Designing a minibinder against a Klebsiella AP2 domain-containing protein

Target, an AP2 domain-containing protein from Klebsiella (possibly a single domain of it): MSNVGMQKNNSSGFIGVFWASREAKWMAVVAHNKKNIRLGMFDCPIQAALAYNAGALKYHGSYAQKKVEINIKAIELARAE

Starting binder: MARAARRARIEEWARRFPGFSRRFVEILEMMSPKELEALIAIVEKLFKNNSGGGGNDKLLRAFLELLREILREKKAAKKKR

The two are predicted to dock like this:
């Protein structure tokens, strides 16, 4: 059974960051009012994750801080390679 | 000595902007001026979108202010070269 709403599985390792194969870029997406808002496309997934953090801060209120922290930790780990 | 000055600046920003972890501030400080400008543009665009449920524009404005301060510092350091 395929998952409805797929490609939220963090293949990038960052919340809200997806590879856009047609554009060959990373896309940042935030959910608001049952819609997906495209925040932008980036050559670097870390930049996309930071853009997602901005969107989460705007739309997700106190719920945003958990998602922001998850992405910040993931960025820190990716840079420690 | 430059590393100590950078660390002190990051600690100052984290203290002044307590809604953002030191890790978050450190990651933002590593961004290039062009990356910071792109992120600022995204945040400014988010202020144009009316949020039906998000009441956290204060935190998003603090984020914008932090980004602008980091960018200003990078431009000032560039002039000192």
């Amino acid at each position: 059974m395929s998952n409805v709403g797929m490609q939220k599985n963090n293949s990038s390792g960052f919340i809200g960051v997806f590879w856009a194969s047609r554009e060959a870029k990373w896309m940042a997406v935030v959910a608001h009012n049952k819609k997906n808002i495209r925040l932008g496309m980036f050559d670097c997934p870390i930049q996309a994750a930071l853009a997602y953090n901005a969107g989460a801060l705007k739309y997700h209120g106190s719920y945003a801080q958990k998602k922001v922290e998850i992405n910040i930790k993931a960025i820190e780990l990716a840079r420690a390679e | 000595m430059a590393r100590a000055a950078r660390r002190a600046r990051i600690e100052e920003w984290a203290r002044r902007f307590p809604g953002f972890s030191r890790r978050f501030v450190e990651i933002l400080e590593m961004m290039s001026p062009k990356e910071l400008e792109a992120l600022i543009a995204i945040v400014e665009k988010l202020f144009k979108n009316n949020s039906g449920g998000g009441g956290n524009d204060k935190l998003l404005r603090a984020f914008l202010e932090l980004l602008r301060e980091i960018l200003r510092e990078k431009k000032a350091a560039k002039k000192k070269r």

All structures here were predicted, and every verdict on binding was computed from them rather than measured.

Candidate 1. Made from the starting binder, the first reference, p.Trp13Tyr+p.Ala14Ser+p.Ser51Pro+p.Gly54Ser was predicted to impair binding severely. Binder residues 13 and 14 had made no lasting target contact, and its loop residues Ser51 and Gly54 had only grazed the region around target Tyr59. The mutant could not be placed reliably. Such faint contacts do not explain the loss, though the binder's fold or loop shape may have suffered.

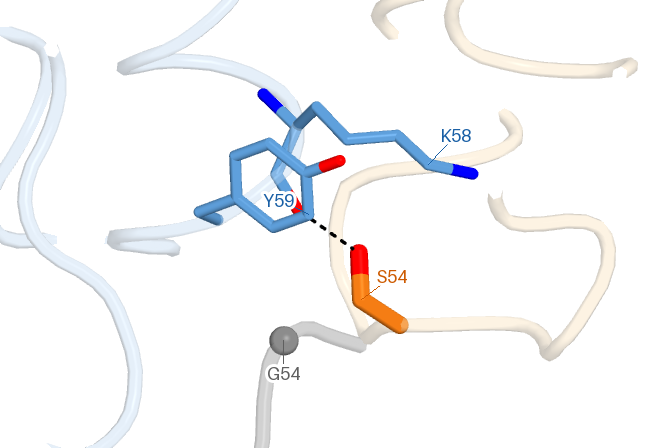
Binder p.Gly54Ser near target Lys58 and Tyr59, with the old side chain gray, the new one orange and target residues blue, as in all close-ups. Only one of the repeated predictions is pictured each time, with dashes for its possible hydrogen bonds; only those that persist from model to model count as bonds in the text.

Candidate 2. The mutations p.Phe24Trp+p.Leu39Phe+p.Asp57Glu+p.Phe63Tyr came out behind in the prediction. On the binder, Trp24 kept the packing against target Val68 and Ile72 and also reached Asn53 and Leu57, while Phe39 stayed on target Leu50 and Ala51. However, binder Glu57 lost the salt bridge to target Lys58, and binder Tyr63 traded target Leu57 for a hydrogen bond to the Leu50 backbone. The added bulk apparently did not repay these losses.

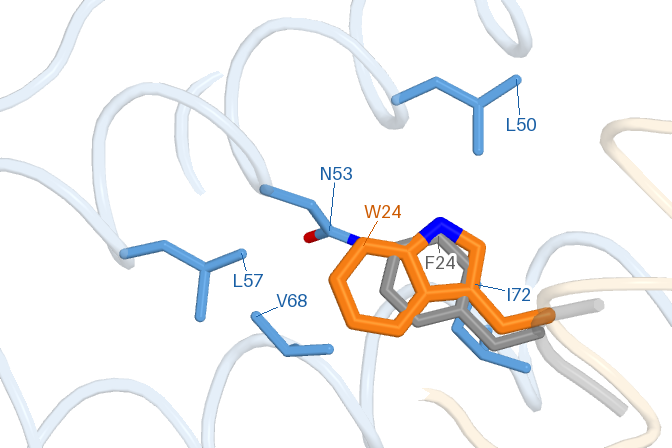
Binder p.Phe24Trp with target Leu50, Asn53, Leu57, Val68 and Ile72.

Candidate 3. The pair p.Ile42Phe+p.Asn50Asp was predicted to improve binding and became the reference. Ile42, in the binder's third helix, had packed only against the target's Phe42; the new ring also covered target Leu39, Ala51 and Ala54. Binder Asp50 settled against target Lys58, where asparagine had made no stable contact. Fuller coverage of a hydrophobic patch and an acid beside a lysine were both plausible contributors.

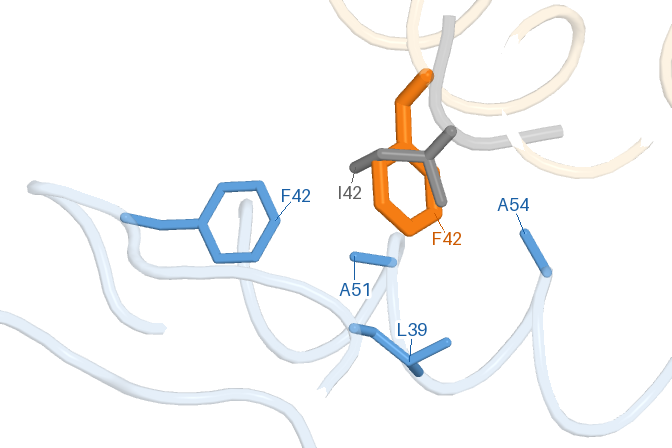
Binder p.Ile42Phe with target Leu39, Phe42, Ala51 and Ala54.

Candidate 4. Next came p.Gly19Ser+p.Leu46Met, computed to be unfavorable. Binder Met46 lay against target Ala54 and Lys58, as leucine had. The backbone of binder Gly19 had hydrogen-bonded to target Gln65, whereas serine merely brushed that area. Glycine permits backbone angles that serine adopts less easily, so the loop mutation was the likelier cause.

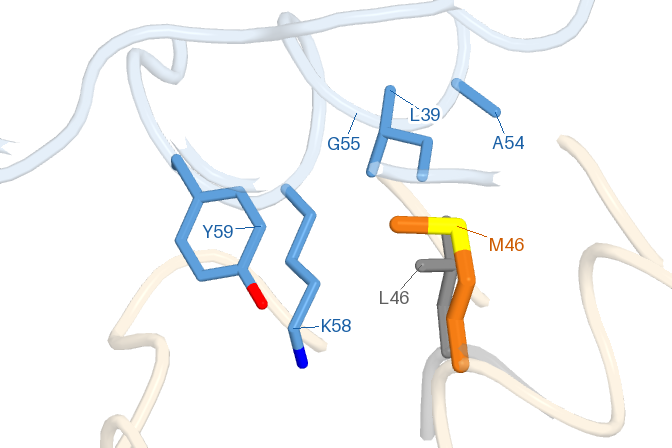
Binder p.Leu46Met with target Leu39, Ala54, Gly55, Lys58 and Tyr59.

Candidate 5. With p.Leu28Ile+p.Leu39Asn+p.Phe63His, the design came out far behind in the prediction. Binder position 28 remained marginal. Binder Asn39 largely gave up leucine's packing against target Leu50, and His63, in the binder's fourth helix, kept target Leu57 but lost Ala54. Both swaps put smaller, more polar groups against a nonpolar surface, which probably weakened the packing.

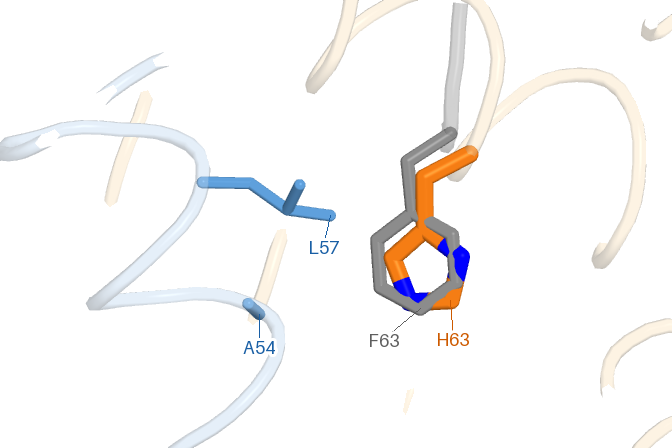
Binder p.Phe63His with target Ala54 and Leu57.

Candidate 6. The set p.Phe20Tyr+p.Ile27Met+p.Glu35Leu+p.Phe42Leu was predicted to impair binding. The binder shifted: its residue 20 moved from target Leu57 to Gln65, and its residue 27 from target Ile75 and Glu76 to Glu69, Ile72 and Lys73. Binder Leu35 gained packing on target Ile75 and Arg79, but binder Leu42 reached Leu50 while losing the ring's contacts with target Leu39 and Ala54. With so much moving, no single cause stood out.

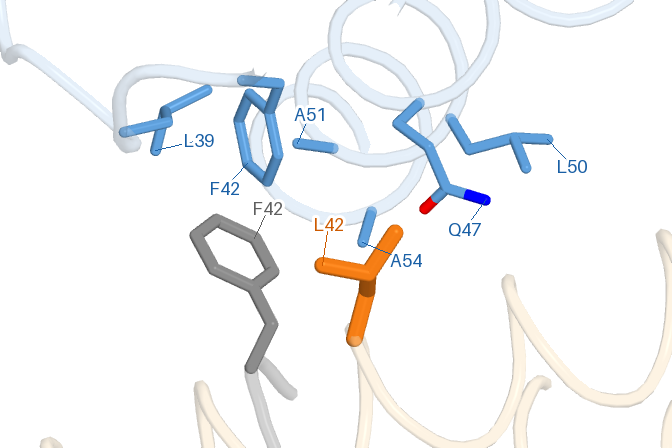
Binder p.Phe42Leu with target Leu39, Phe42, Gln47, Leu50, Ala51 and Ala54.

Candidate 7. The combination p.Phe20Pro+p.Arg23Lys+p.Phe42Tyr+p.Asp57Tyr was computed to be strongly unfavorable. No dependable binding mode emerged. In the reference, binder Phe20 had rested on target Leu57, binder Arg23 had formed salt bridges with target Glu69 and Glu76, and binder Asp57 had only skimmed target Lys58. Tyrosine at binder position 42 may have forced a hydroxyl into the hydrophobic patch, but proline could equally have distorted the loop.

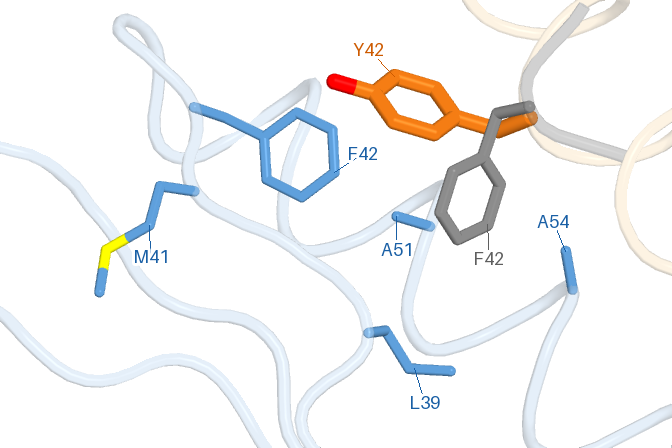
Binder p.Phe42Tyr, laid onto the earlier design's pose, with target Leu39, Met41, Phe42, Ala51 and Ala54.

Candidate 8. The prediction placed p.Phe24Ala+p.Phe42Leu+p.Gly55Val behind the reference. Binder Ala24 retained target Ile72 but lost Val68, and binder Leu42 retained target Leu39 and Ala51 but lost Phe42 and Ala54. Binder Val55 scarcely met target Lys58. Removing both rings likely left hydrophobic surface uncovered, despite new packing by binder Ile27 and Leu28 on target Leu50.

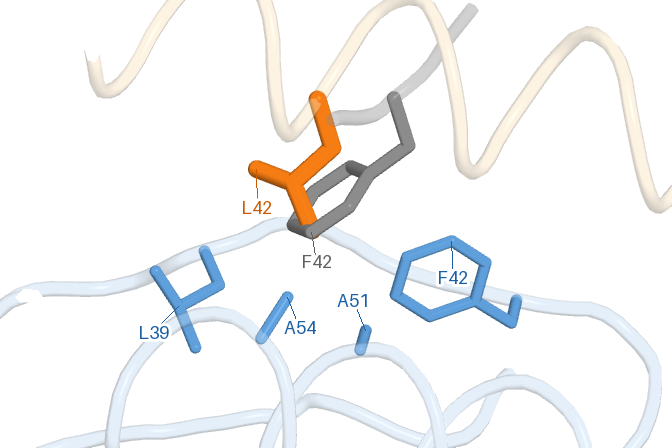
Binder p.Phe42Leu with target Leu39, Phe42, Ala51 and Ala54.

Candidate 9. A large impairment of binding was predicted for p.Phe20Trp+p.Met30Phe+p.Asp50Lys+p.Phe63Pro. Its position on the target was left uncertain. The replaced binder residues had all made contact: Phe20 with target Leu57, Met30 with Arg79, Asp50 with Lys58, and Phe63 with Ala54 and Leu57. Lysine could have repelled target Lys58, and proline, besides removing a ring, could have broken the binder's fourth helix.

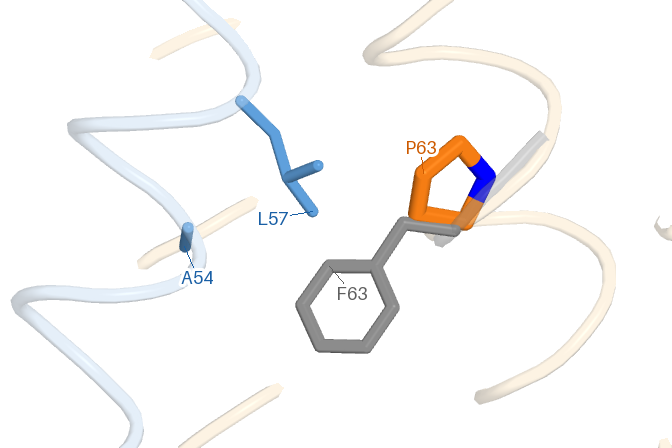
Binder p.Phe63Pro, laid onto the earlier design's pose, with target Ala54 and Leu57.

Candidate 10. The set p.Glu12Arg+p.Phe24Leu+p.Ile27Ala+p.Leu39Gln came out ahead in the prediction and replaced candidate 3 as the reference. The binder took a new position. Its Leu24 lay on target Gln65, Val68 and Glu69, while its Ala27 left target Ile75 and Glu76 for Ile72. Binder Gln39 kept the packing on target Leu50 and added hydrogen bonds to that residue's backbone and to Asn53. Binder Arg12 stayed clear of the target. Smaller side chains may have let the second helix reseat, with the backbone of binder Ser21 now bonding to target Gln65.

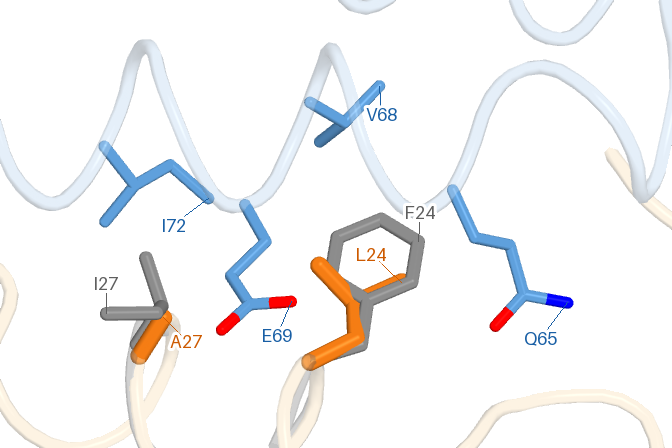
Binder p.Phe24Leu+p.Ile27Ala with target Gln65, Val68, Glu69 and Ile72, the old binder laid onto the new pose.

Candidate 11. The pair p.Leu24Ile+p.Leu59Trp was computed to be highly unfavorable. Binder Ile24 held target Val68 and gained Ile72 but lost Gln65 and Glu69, and binder Gln39 no longer bonded to target Asn53. Binder Trp59 met target Gly61 and Ser62 just as leucine had. Isoleucine branches closer to the backbone and may have fitted poorly, although the tryptophan's bulk could also have mattered.

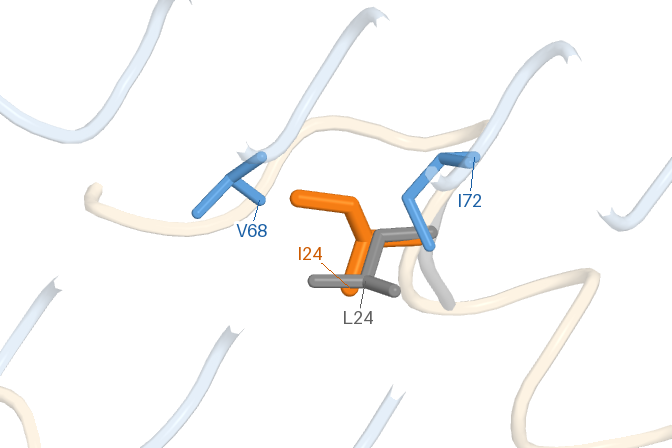
Binder p.Leu24Ile with target Val68 and Ile72, the old binder laid onto the new pose.

Candidate 12. Introducing p.Gln39Leu+p.Phe42Val was predicted to impair binding greatly. Binder Leu39 packed on target Leu50 and Ala51 but could not make glutamine's hydrogen bonds. Binder Phe42 had spanned target Phe42, Gln47, Leu50 and Ala51; valine reached only target Leu39 and Phe42. The binder moved, and its Gly19 and Ser21 released target Gln65, suggesting that these third-helix positions helped set the whole orientation.

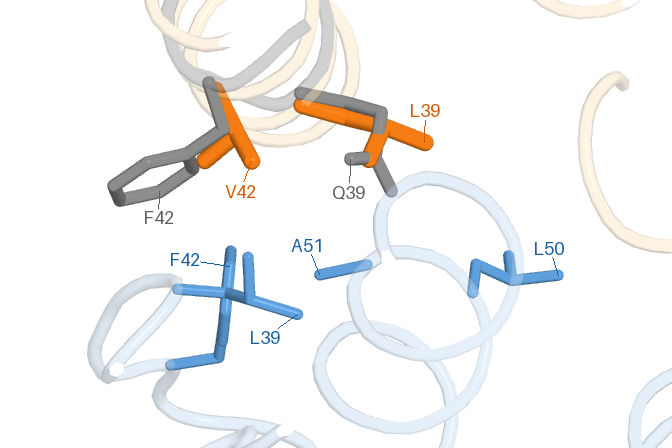
Binder p.Gln39Leu+p.Phe42Val with target Leu39, Phe42, Leu50 and Ala51, the old binder laid onto the new pose.

Candidate 13. The mutations p.Met31Val+p.Gln39Asn+p.Val43Trp fell well behind in the prediction. Binder residue 31 moved from target Ile72 to Leu50, and the shorter Asn39 bonded to the target backbone at Gln47 and Ala51 instead of to Leu50 and Asn53. Where binder Val43 had grazed target Ala54, tryptophan spread over target Leu39, Ala51, Ala54 and Gly55. These gains perhaps cost the wider fit, since the binder shifted and its Leu24 left target Gln65 and Glu69.

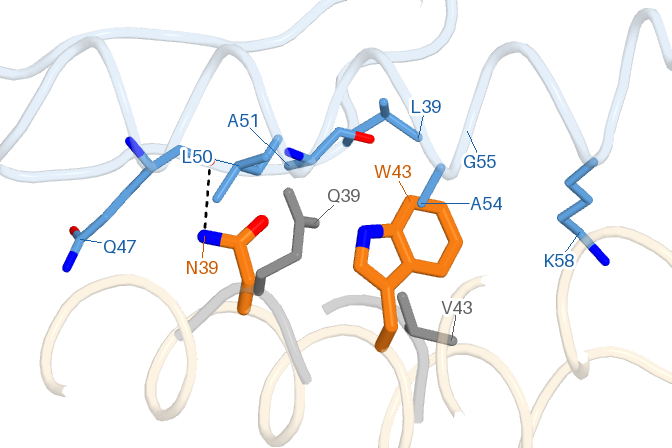
Binder p.Gln39Asn+p.Val43Trp with target Leu39, Gln47, Leu50, Ala51, Ala54, Gly55 and Lys58, the old binder laid onto the new pose.

Candidate 14. For p.Leu24Gln+p.Met31Val, the computed effect was very unfavorable. Binder Gln24 hydrogen-bonded to target Glu69 but left Gln65 and placed a polar group by the nonpolar Val68 and Ile72. Binder Val31 again exchanged target Ile72 for Leu50, and binder Ser21 lost its bond to target Gln65. Valine at position 31 also featured in candidate 13, so the glutamine could not be singled out.

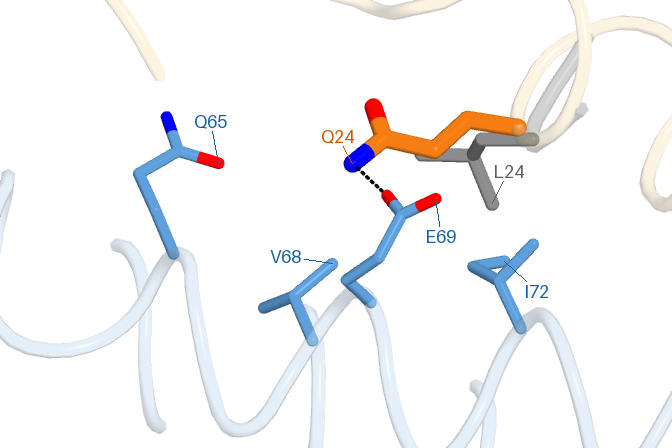
Binder p.Leu24Gln with target Gln65, Val68, Glu69 and Ile72, the old binder laid onto the new pose.

Candidate 15. The combination p.Pro33Ile+p.Leu46Met+p.Gly55Glu was predicted to improve binding and became the reference. Binder positions 33 and 55 had no persistent target contact before or after, and binder Met46 kept leucine's partners, target Ala54 and Lys58. Elsewhere, binder Leu60 gained packing on target Leu57, and binder Arg23 moved away from the like-charged target Lys66. The mutated residues' own contacts did not explain the gain, and methionine had also been part of the unfavorable candidate 4.

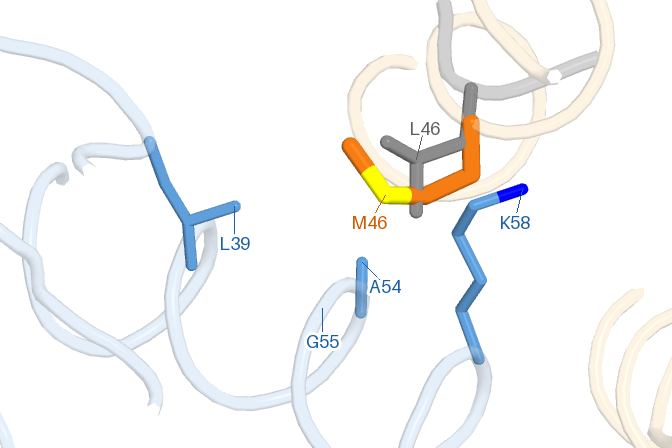
Binder p.Leu46Met with target Leu39, Ala54, Gly55 and Lys58.

Candidate 16. With p.Arg23Ser+p.Gln39Ala+p.Leu59Phe, predicted binding was essentially unchanged, and the reference stayed. Binder Ser23 hydrogen-bonded to target Glu69 and removed a positive charge from beside target Lys73. Binder Phe59 extended leucine's contacts with target Gly61 and Ser62 to Leu57 and Gln65. Binder Ala39 lost glutamine's hydrogen bonds, so either gains offset losses or those bonds were dispensable.

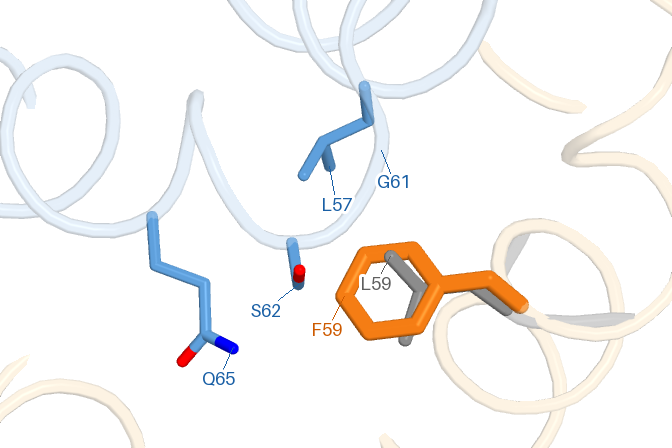
Binder p.Leu59Phe with target Leu57, Gly61, Ser62 and Gln65.

Candidate 17. The set p.Glu35Trp+p.Met46Glu+p.Asp50Ser+p.Asn56Phe came out far behind in the prediction. Binder Trp35 packed on target Ile46, Leu50 and Ile75 but forfeited a salt bridge to Arg79. The other mutations dismantled the grip on target Lys58: binder Met46 had packed against it, Asp50 had paired with its charge, and Asn56 had bonded to its backbone. Their replacements made faint contact at most, which probably accounted for much of the loss.

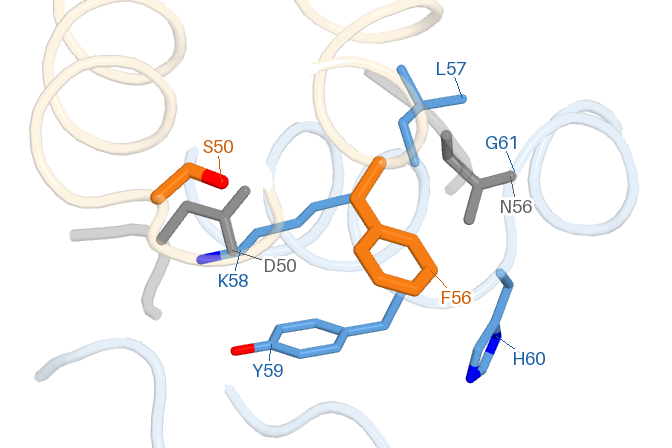
Binder p.Asp50Ser+p.Asn56Phe with target Leu57, Lys58, Tyr59, His60 and Gly61.

The best design overall was candidate 15, which carried the mutations of candidates 3, 10 and 15. It came out far ahead of the starting binder in the prediction, with a confidently modelled interface.

Final binder: MARAARRARIERWARRFPGFSRRLVEALEMMSIKELEAQIAFVEKMFKNDSGGGENDKLLRAFLELLREILREKKAAKKKR

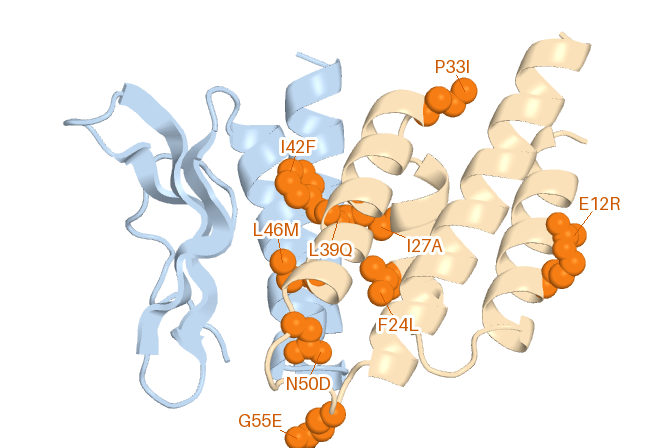
The whole final complex, with the target pale blue, the binder pale orange and side chains differing from the start as orange spheres.

Because mutations always came in groups, the preferences at single positions remained inferences. The predictions favored a hydrophobic core, with binder Phe42 on target Phe42, Leu50 and Ala51, methionine or leucine at binder position 46 on target Ala54 and Lys58, and binder Leu60 and Phe63 on target Leu57. Along the target helix bearing Gln65, Val68 and Ile72, they favored binder Leu24 with a small Ala27, and Met31 nearby.

Polar contacts completed the favored interface: the binder's Gly19 and Ser21 backbones with target Gln65, Glu35 with target Arg79, and Asp50 and Asn56 with target Lys58. Binder Gln39 suited target Leu50 and Asn53, although alanine was tolerated alongside other changes.

The predictions disfavored candidates that replaced binder Phe42 or Phe63, exchanged Leu24 for isoleucine or glutamine, put valine at position 31 or asparagine at 39, or removed the acid facing target Lys58. Extra bulk was no dependable route to better predicted binding, as every candidate that introduced a tryptophan came out behind.